# Reading a nanobody interface on a DUF3539 family protein

The target is a DUF3539 family protein from cyanobacteria (Cyanophyceae): MSETYLNHPTFGLLSRVCLVDEHRSLFTTLYAQRLFFLIIQSPSGLQFDPITRSDAKMMVENRMRAVKRQGYFDEHDTLQIIYKRTFS

The starting binder is a nanobody of 120 residues: EVQLAESGGGLVEPGGSLRLSCAASGRISRIFLMGWGRQAPGKQRELVATILEDGDIDYVDSVKGRFTISRDNAKNTVYLQMNSLKPEDTAVYYCNALAKLESGWHPASWGQGTQVTVSS

Here is the predicted structure of the unmutated complex.
């Protein structure tokens, strides 16, 4: 999915943290960055799966390692900024 | 479907205390988040306090130091201890939960609400 923002019916505006894989993206609450959602795109629509902060942190770390190994250094640098802003 | 049952509201003088409770029931495998929201007349509902399954807690600034949220995971119950109540705390208080059912995760459910009125 290409969306940068999504609206959660209860928790308000969510912003994209990163792509996890082809069908899944990690989002967090925009202002507090306290809640994390794995957004899963399927033919039936979007699923908003809540995940813990530690699981979200691990997903971003895994994505950073994958893009660095593949030589996508600009994406890695962007993710590193996002990681420090989101989890520090 | 998740069913939420709030209790503990009432009329109280400024400076007083109330304890709200809310039990969640249904075919629930996991509750990621429980919490409280409130809606005063003519205003939008606002989140007041949330507690995650791992114990992480958040409060809106206007209630910090006066309200305490807690959770009994064995009973699927959330509590809100409200101390030093002020007239501006007057609202209908709603319980919510973000729960996993057989069909997956659902947006947070809201209860029917319990009235809290703070007046002299």
């Amino acid at each position: 999915m290409s969306e940068t923002y999504l609206n959660h019916p209860t928790f308000g505006l969510l912003s994209r943290v990163c792509l996890v894989d082809e069908h899944r993206s990690l989002f967090t609450t925009l202002y507090a960055q306290r809640l994390f959602f794995l957004i899963i795109q399927s033919p039936s629509g979007l699923q908003f799966d809540p995940i813990t902060r530690s699981d979200a942190k691990m997903m971003v770390e895994n994505r950073m390692r994958a893009v660095k190994r593949q030589g996508y250094f600009d994406e890695h640098d962007t993710l590193q900024i996002i990681y420090k802003r989101t989890f520090s | 479907e998740v069913q939420l049952a709030e209790s503990g509201g009432g009329l109280v003088e400024p400076g007083g205390s109330l304890r709200l409770s809310c039990a969640a029931s249904g075919r629930i495998s996991r509750i990621f988040l429980m919490g409280w929201g409130r809606q005063a007349p003519g205003k939008q509902r606002e989140l007041v306090a949330t507690i995650l399954e791992d114990g992480d807690i958040d409060y809106v600034d206007s209630v910090k130091g006066r309200f305490t949220i807690s959770r009994d995971n064995a009973k699927n119950t959330v509590y809100l201890q409200m101390n030093s109540l002020k007239p501006e705390d007057t609202a209908v208080y709603y319980c919510n939960a973000l729960a996993k059912l057989e069909s997956g995760w659902h947006p947070a459910s809201w209860g029917q609400g319990t009235q809290v009125t703070v007046s002299s």

Residues are numbered sequentially along each chain, without an antibody numbering scheme. Every complex described here is a model, and every binding outcome is a prediction drawn from such models, not a measurement.

The site on the target combines strand residues His8, Leu35, Phe37, Asp49 and Pro50 with loop residues Thr10, Phe11, Arg34, Ile51 and Thr52. It offers several nonpolar side chains, along with one positive and one negative charge. The nanobody meets it with its three binding loops, CDR1, CDR2 and CDR3, and part of its framework. To begin with, the starting nanobody is the best design so far.

## 1. Glutamate in place of Thr50

What happens with glutamate in place of Thr50, in the binder's CDR2?

Result: Predicted affinity falls sharply. Threonine makes a hydrogen bond to target Arg34, whereas the mutant cannot be placed on the target with confidence. Glutamate could in principle pair with arginine, but its longer side chain may not fit here.

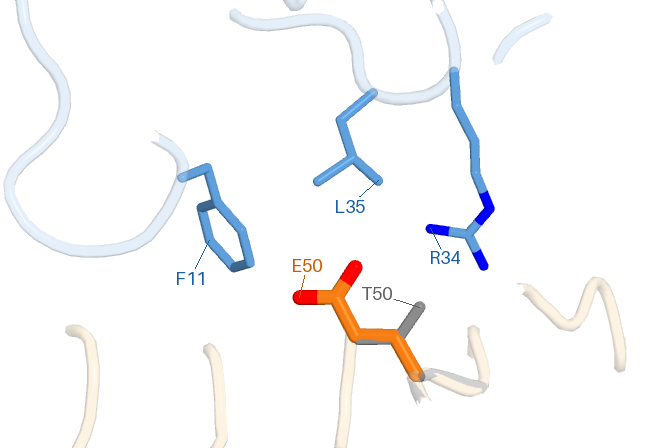
Glutamate (orange) in place of binder Thr50 (gray), with the mutant laid onto the earlier design's pose and target Phe11, Arg34 and Leu35 in blue. Only one of the repeated predictions is pictured each time, with dashes for its possible hydrogen bonds; the text counts only contacts that most of the models share.

## 2. Phenylalanine in place of Ile51

One step along CDR2, what does phenylalanine in place of Ile51 do?

Result: The change is predicted to impair binding. Neither side chain keeps in contact with the target, so the contacts do not explain the loss. The larger ring might disturb the nanobody's own packing.

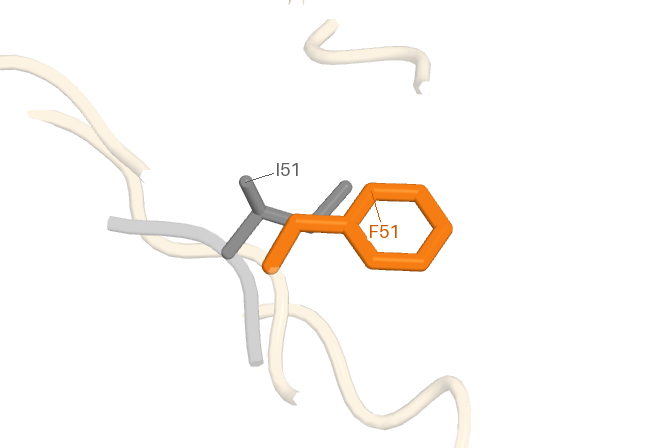
Phenylalanine in place of binder Ile51, with no target residue near enough to draw.

## 3. Arginine in place of Glu53

How does the binder respond to a charge reversal in CDR2, arginine in place of Glu53?

Result: There is a large predicted loss. Glu53 has no lasting contact with the target, yet the mutant has no reliable bound arrangement. The cause is unclear, though a positive charge may be unwelcome in a loop that engages target Arg34.

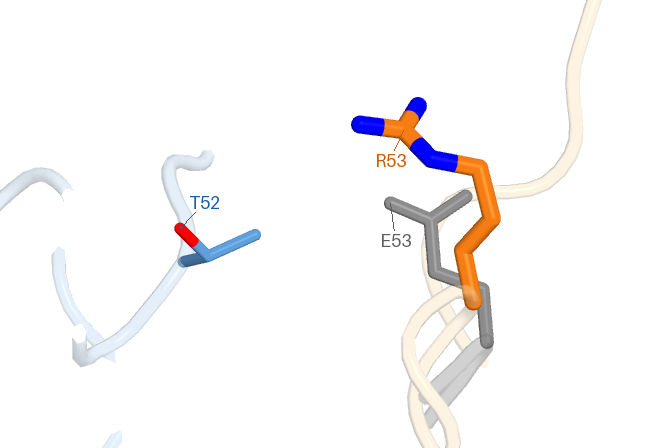
Arginine in place of binder Glu53, shown with target Thr52.

## 4. Methionine in place of Phe32

In CDR1, what follows from methionine in place of Phe32, one hydrophobic residue for another?

Result: Predicted binding is reduced. The phenylalanine ring rests against target Pro50, Ile51 and Thr52. Methionine keeps the first two but loses Thr52, suggesting that a slim, flexible chain covers this stretch less well than a broad ring.

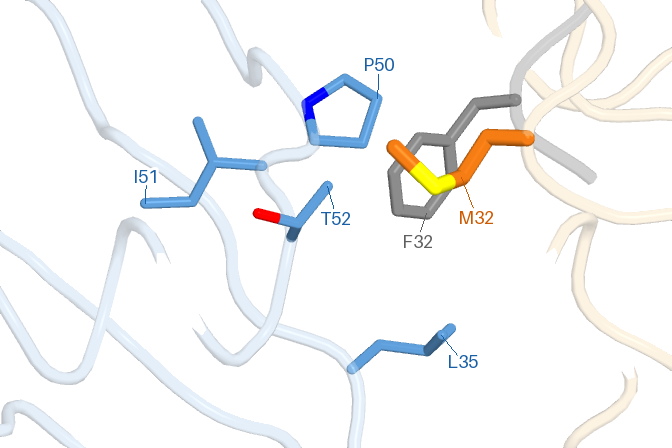
Methionine in place of binder Phe32, shown with target Leu35, Pro50, Ile51 and Thr52.

## 5. Isoleucine in place of Phe32

And what about a branched side chain, isoleucine in place of the binder's Phe32?

Result: Predicted affinity falls. Of the ring's partners on the target, isoleucine retains only Pro50. Being nonpolar is apparently not enough at this position, where reach and shape also seem to count.

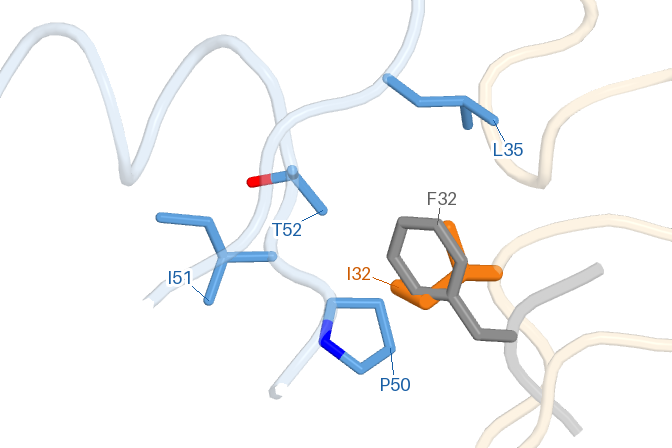
Isoleucine in place of binder Phe32, shown with target Leu35, Pro50, Ile51 and Thr52.

## 6. Serine in place of Leu33

Next door in CDR1, what should we expect from serine in place of Leu33?

Result: This mutant shows a predicted loss. Leucine nestles against target Phe11 and Leu35, while serine only grazes Phe11. A short, polar side chain probably leaves these hydrophobic residues poorly covered.

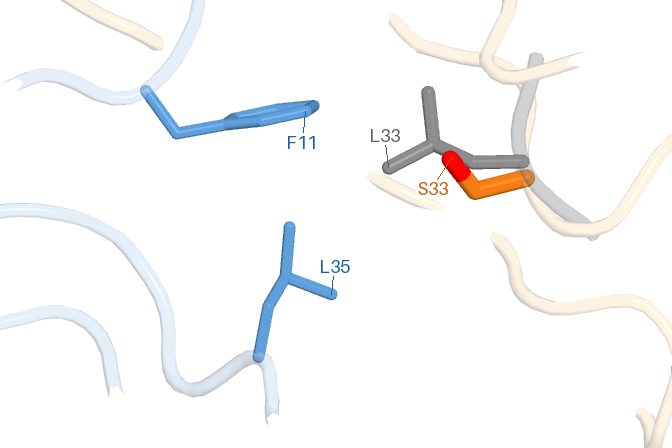
Serine in place of binder Leu33, shown with target Phe11 and Leu35.

## 7. Glycine in place of Glu102

Turning to CDR3, what is the effect of glycine in place of Glu102?

Result: Predicted binding is reduced. Neither residue holds a steady contact with the target, so any explanation is tentative. Glycine gives a backbone more freedom, which could make the loop costlier to hold in its binding shape.

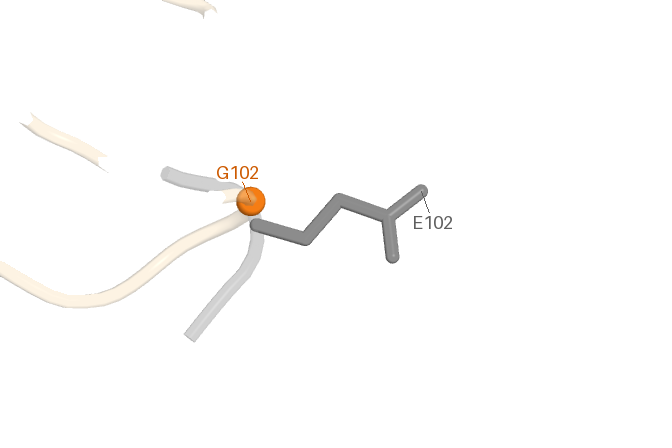
Glycine in place of binder Glu102, with no target residue near enough to draw.

## 8. Aspartate in place of Thr50

Back in CDR2, how does the binder fare with aspartate in place of Thr50?

Result: Predicted affinity rises, and this mutant becomes the best design so far. The hydrogen bond to target Arg34 gives way to a salt bridge, which adds attraction between opposite charges.

Glutamate offers the same charge in mutant 1, with a very different outcome. Aspartate is one methylene group shorter and close to threonine in size, so it plausibly presents the charge without crowding the site. Asp50 is carried forward.

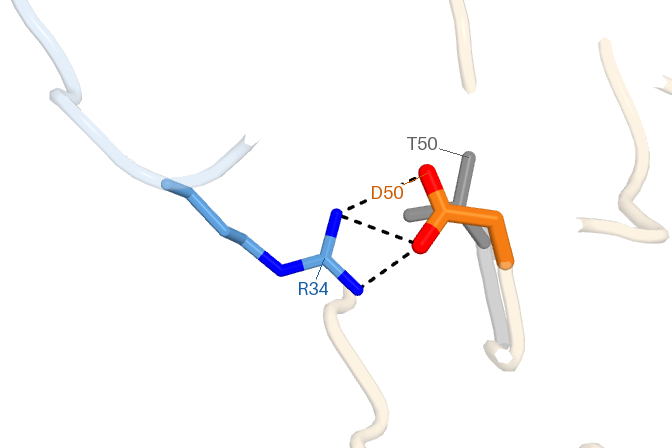
Aspartate in place of binder Thr50, shown with target Arg34.

## 9. Leucine in place of Asp56

With Asp50 now in the binder, what does leucine in place of Asp56, also in CDR2, bring?

Result: It brings a predicted loss. Asp56 forms its own salt bridge with target Arg34. Leucine makes a backbone hydrogen bond to that arginine but has no charge to offer, so the second acidic partner appears useful even with Asp50 present.

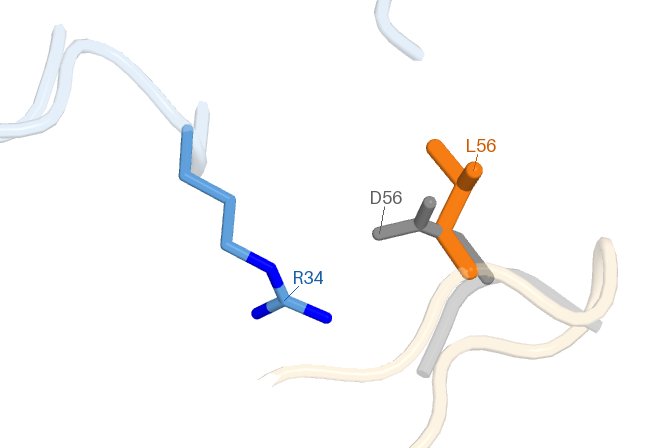
Leucine in place of binder Asp56, shown with target Arg34.

## 10. Valine in place of Ala108

What happens in CDR3 with valine in place of Ala108?

Result: Predicted binding is improved. Both residues lie against target Thr10 and Phe11, and valine's extra carbons may fill that space more snugly. The gain comes even though binder Leu98 loses its contacts with target Phe11 and Phe37, so a longer roll of contacts need not mean a better fit. The best design so far now carries Asp50 and Val108.

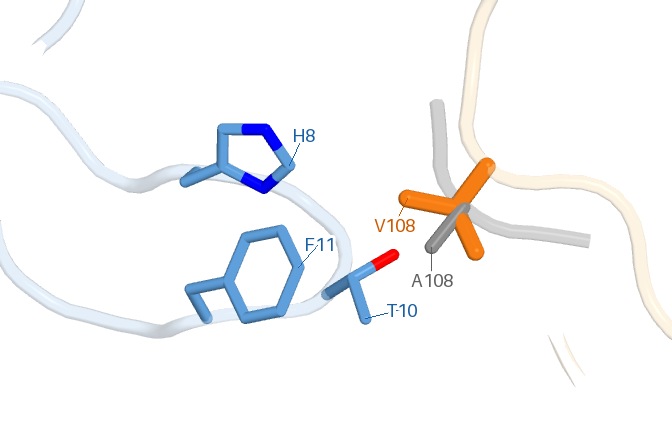
Valine in place of binder Ala108, shown with target His8, Thr10 and Phe11.

## 11. Leucine in place of Arg30

How does leucine in place of Arg30, in CDR1, affect the design?

Result: Predicted binding is essentially unchanged. Arginine only brushes target Thr52, and leucine makes no consistent contact, so there seems to be little at stake. The best design so far keeps Arg30.

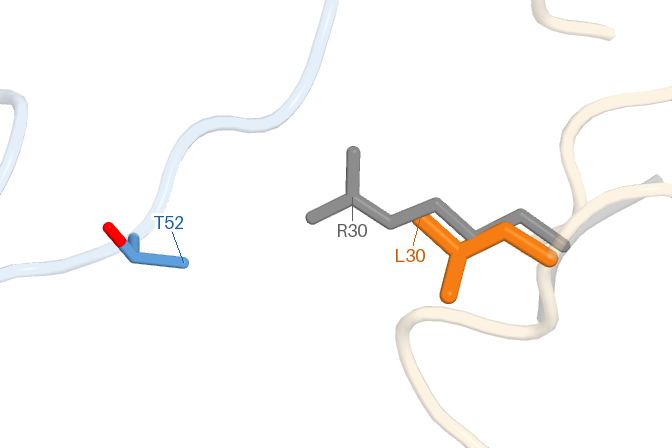
Leucine in place of binder Arg30, shown with target Thr52.

## 12. Glutamate in place of Phe32

What if CDR1 takes on a negative charge, with glutamate in place of Phe32?

Result: Predicted affinity falls steeply. Where phenylalanine spans target Pro50, Ile51 and Thr52, the mutant yields no trustworthy complex. Glutamate removes the ring and probably also pays a penalty for bringing a charge against a largely nonpolar surface.

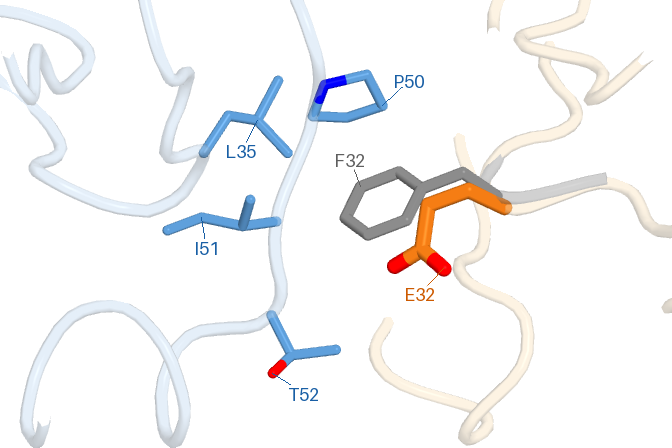
Glutamate in place of binder Phe32, laid onto the earlier design's pose, with target Leu35, Pro50, Ile51 and Thr52.

## 13. Glutamine in place of Val108

Returning to CDR3, what comes of glutamine in place of Val108?

Result: The change is predicted to impair binding severely. Valine's packing against target Thr10 and Phe11 is exchanged for a hydrogen bond to Thr10, and binder Leu98 regains target Phe11 and Phe37. These additions evidently do not compensate. Taken together, alanine, valine and glutamine suggest that this spot suits a compact nonpolar side chain with enough bulk to fill it.

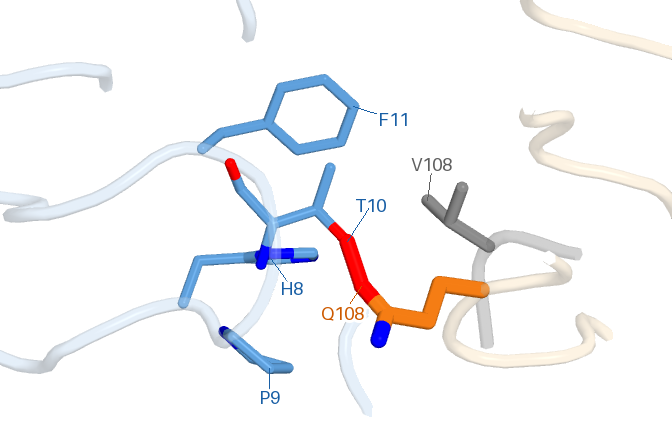
Glutamine in place of binder Val108, shown with target His8, Pro9, Thr10 and Phe11.

## 14. Glycine in place of Phe32

What do we get with glycine in place of Phe32 in CDR1?

Result: The predicted loss is large. No side chain remains to cover target Pro50, Ile51 and Thr52, and the binder's position becomes uncertain. Methionine and isoleucine keep part of that packing and cost less in their own comparisons, which supports a role for coverage. Glycine may also loosen the loop.

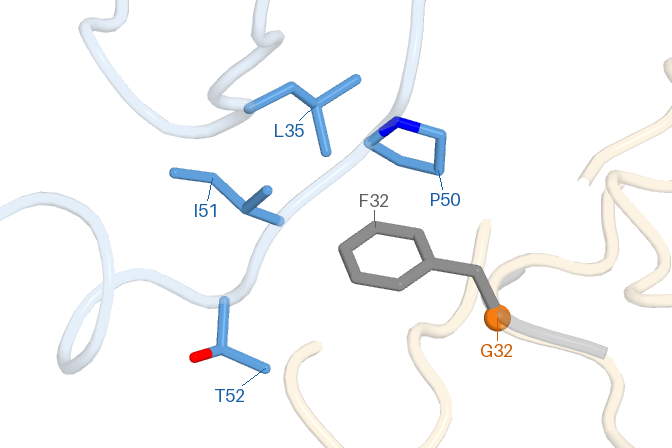
Glycine in place of binder Phe32, laid onto the earlier design's pose, with target Leu35, Pro50, Ile51 and Thr52.

## 15. Alanine in place of Leu33

Staying in CDR1, how does alanine in place of Leu33 compare?

Result: Predicted binding is greatly reduced. Leucine touches both Phe11 and Leu35 of the target, while the mutant settles into no convincing bound position. Since polar serine and nonpolar alanine both fall short, the missing bulk is the likely common cause.

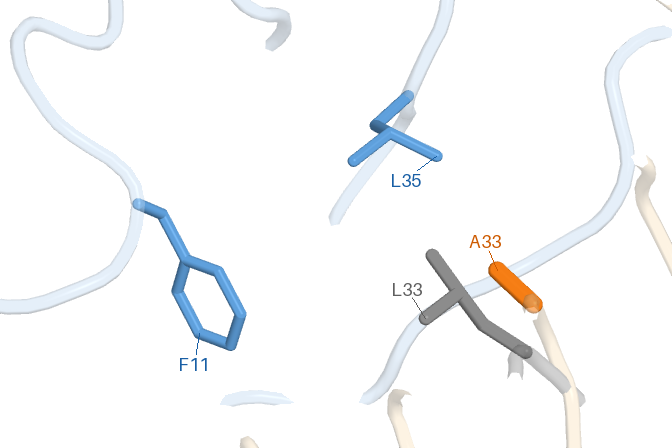
Alanine in place of binder Leu33, shown with target Phe11 and Leu35.

## 16. Glutamate in place of Asp50

What follows from trading one acid for another in CDR2, glutamate in place of Asp50?

Result: Predicted affinity falls by a wide margin. Glutamate still forms a salt bridge with target Arg34. However, the binder's framework residue Leu47 loses contact with target Phe11, and binder Asp56 loses its backbone hydrogen bond to the arginine. The longer chain seems to make its charge pair at the expense of neighboring contacts, a reading that also fits mutant 1.

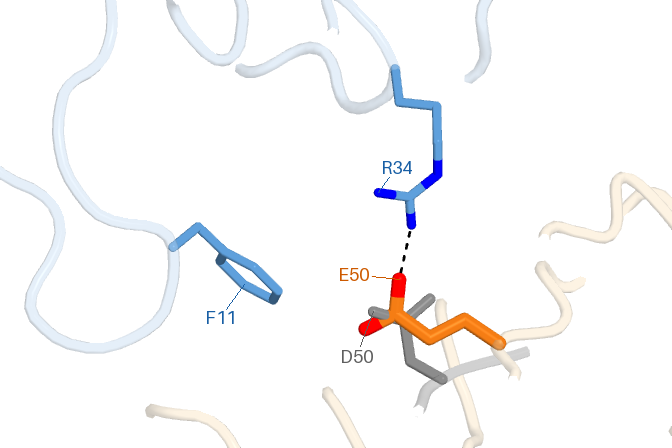
Glutamate in place of binder Asp50, shown with target Phe11 and Arg34.

## 17. Tyrosine in place of Trp105

What does a different aromatic residue do in CDR3, tyrosine in place of Trp105?

Result: This change is predicted to impair binding strongly. Tryptophan lies against target Asp49 and Pro50, whereas tyrosine keeps no stable contact, perhaps because its single ring is too narrow. Elsewhere, binder Leu98 picks up target Phe11 and Phe37, and binder Lys100 forms a salt bridge with target Asp49, but these do not make up the difference.

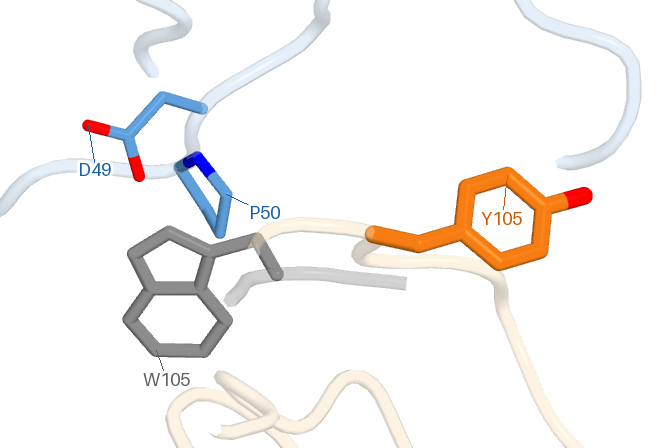
Tyrosine in place of binder Trp105, shown with target Asp49 and Pro50.

## What this target wants from a binder

The best design overall is mutant 10, with aspartate in place of Thr50 and valine in place of Ala108. Its predicted binding is greatly improved over the start, and its interface is modeled with confidence.

Its sequence is: EVQLAESGGGLVEPGGSLRLSCAASGRISRIFLMGWGRQAPGKQRELVADILEDGDIDYVDSVKGRFTISRDNAKNTVYLQMNSLKPEDTAVYYCNALAKLESGWHPVSWGQGTQVTVSS

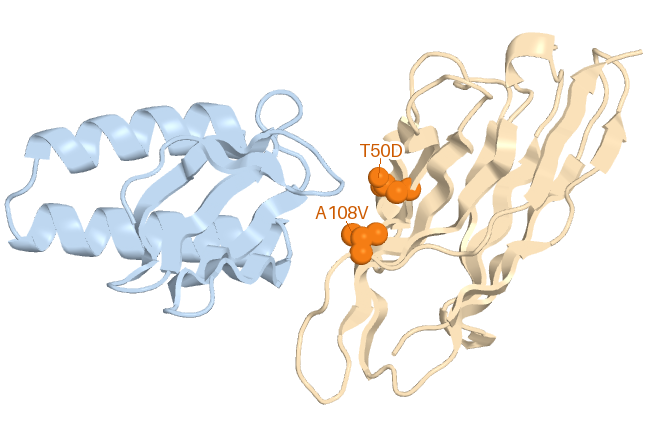
The whole final complex, with the target in pale blue, the binder in pale orange and the side chains that differ from the start as orange spheres.

The predictions favor broad aromatic side chains around target Pro50: binder Phe32 across target Pro50, Ile51 and Thr52, and binder Trp105 against target Asp49 and Pro50. Around target Phe11 they favor well-sized aliphatic groups, with binder Leu33 also reaching target Leu35 and binder Val108 also reaching target Thr10. At target Arg34 they favor salt bridges from the binder's Asp50 and Asp56, with the shorter acid clearly preferred at position 50. Binder Leu47, Leu52, Asp58 and Leu98 complete the modeled interface, though their preferences are untested.

The same predictions argue against shrinking binder positions 32, 33 or 105, putting polar side chains at 32, 33 or 108, lengthening the acid at 50 or removing the charge at 56. They also counsel care with the binder's Ile51, Glu53 and Glu102, where changes bring predicted losses despite the lack of steady target contact.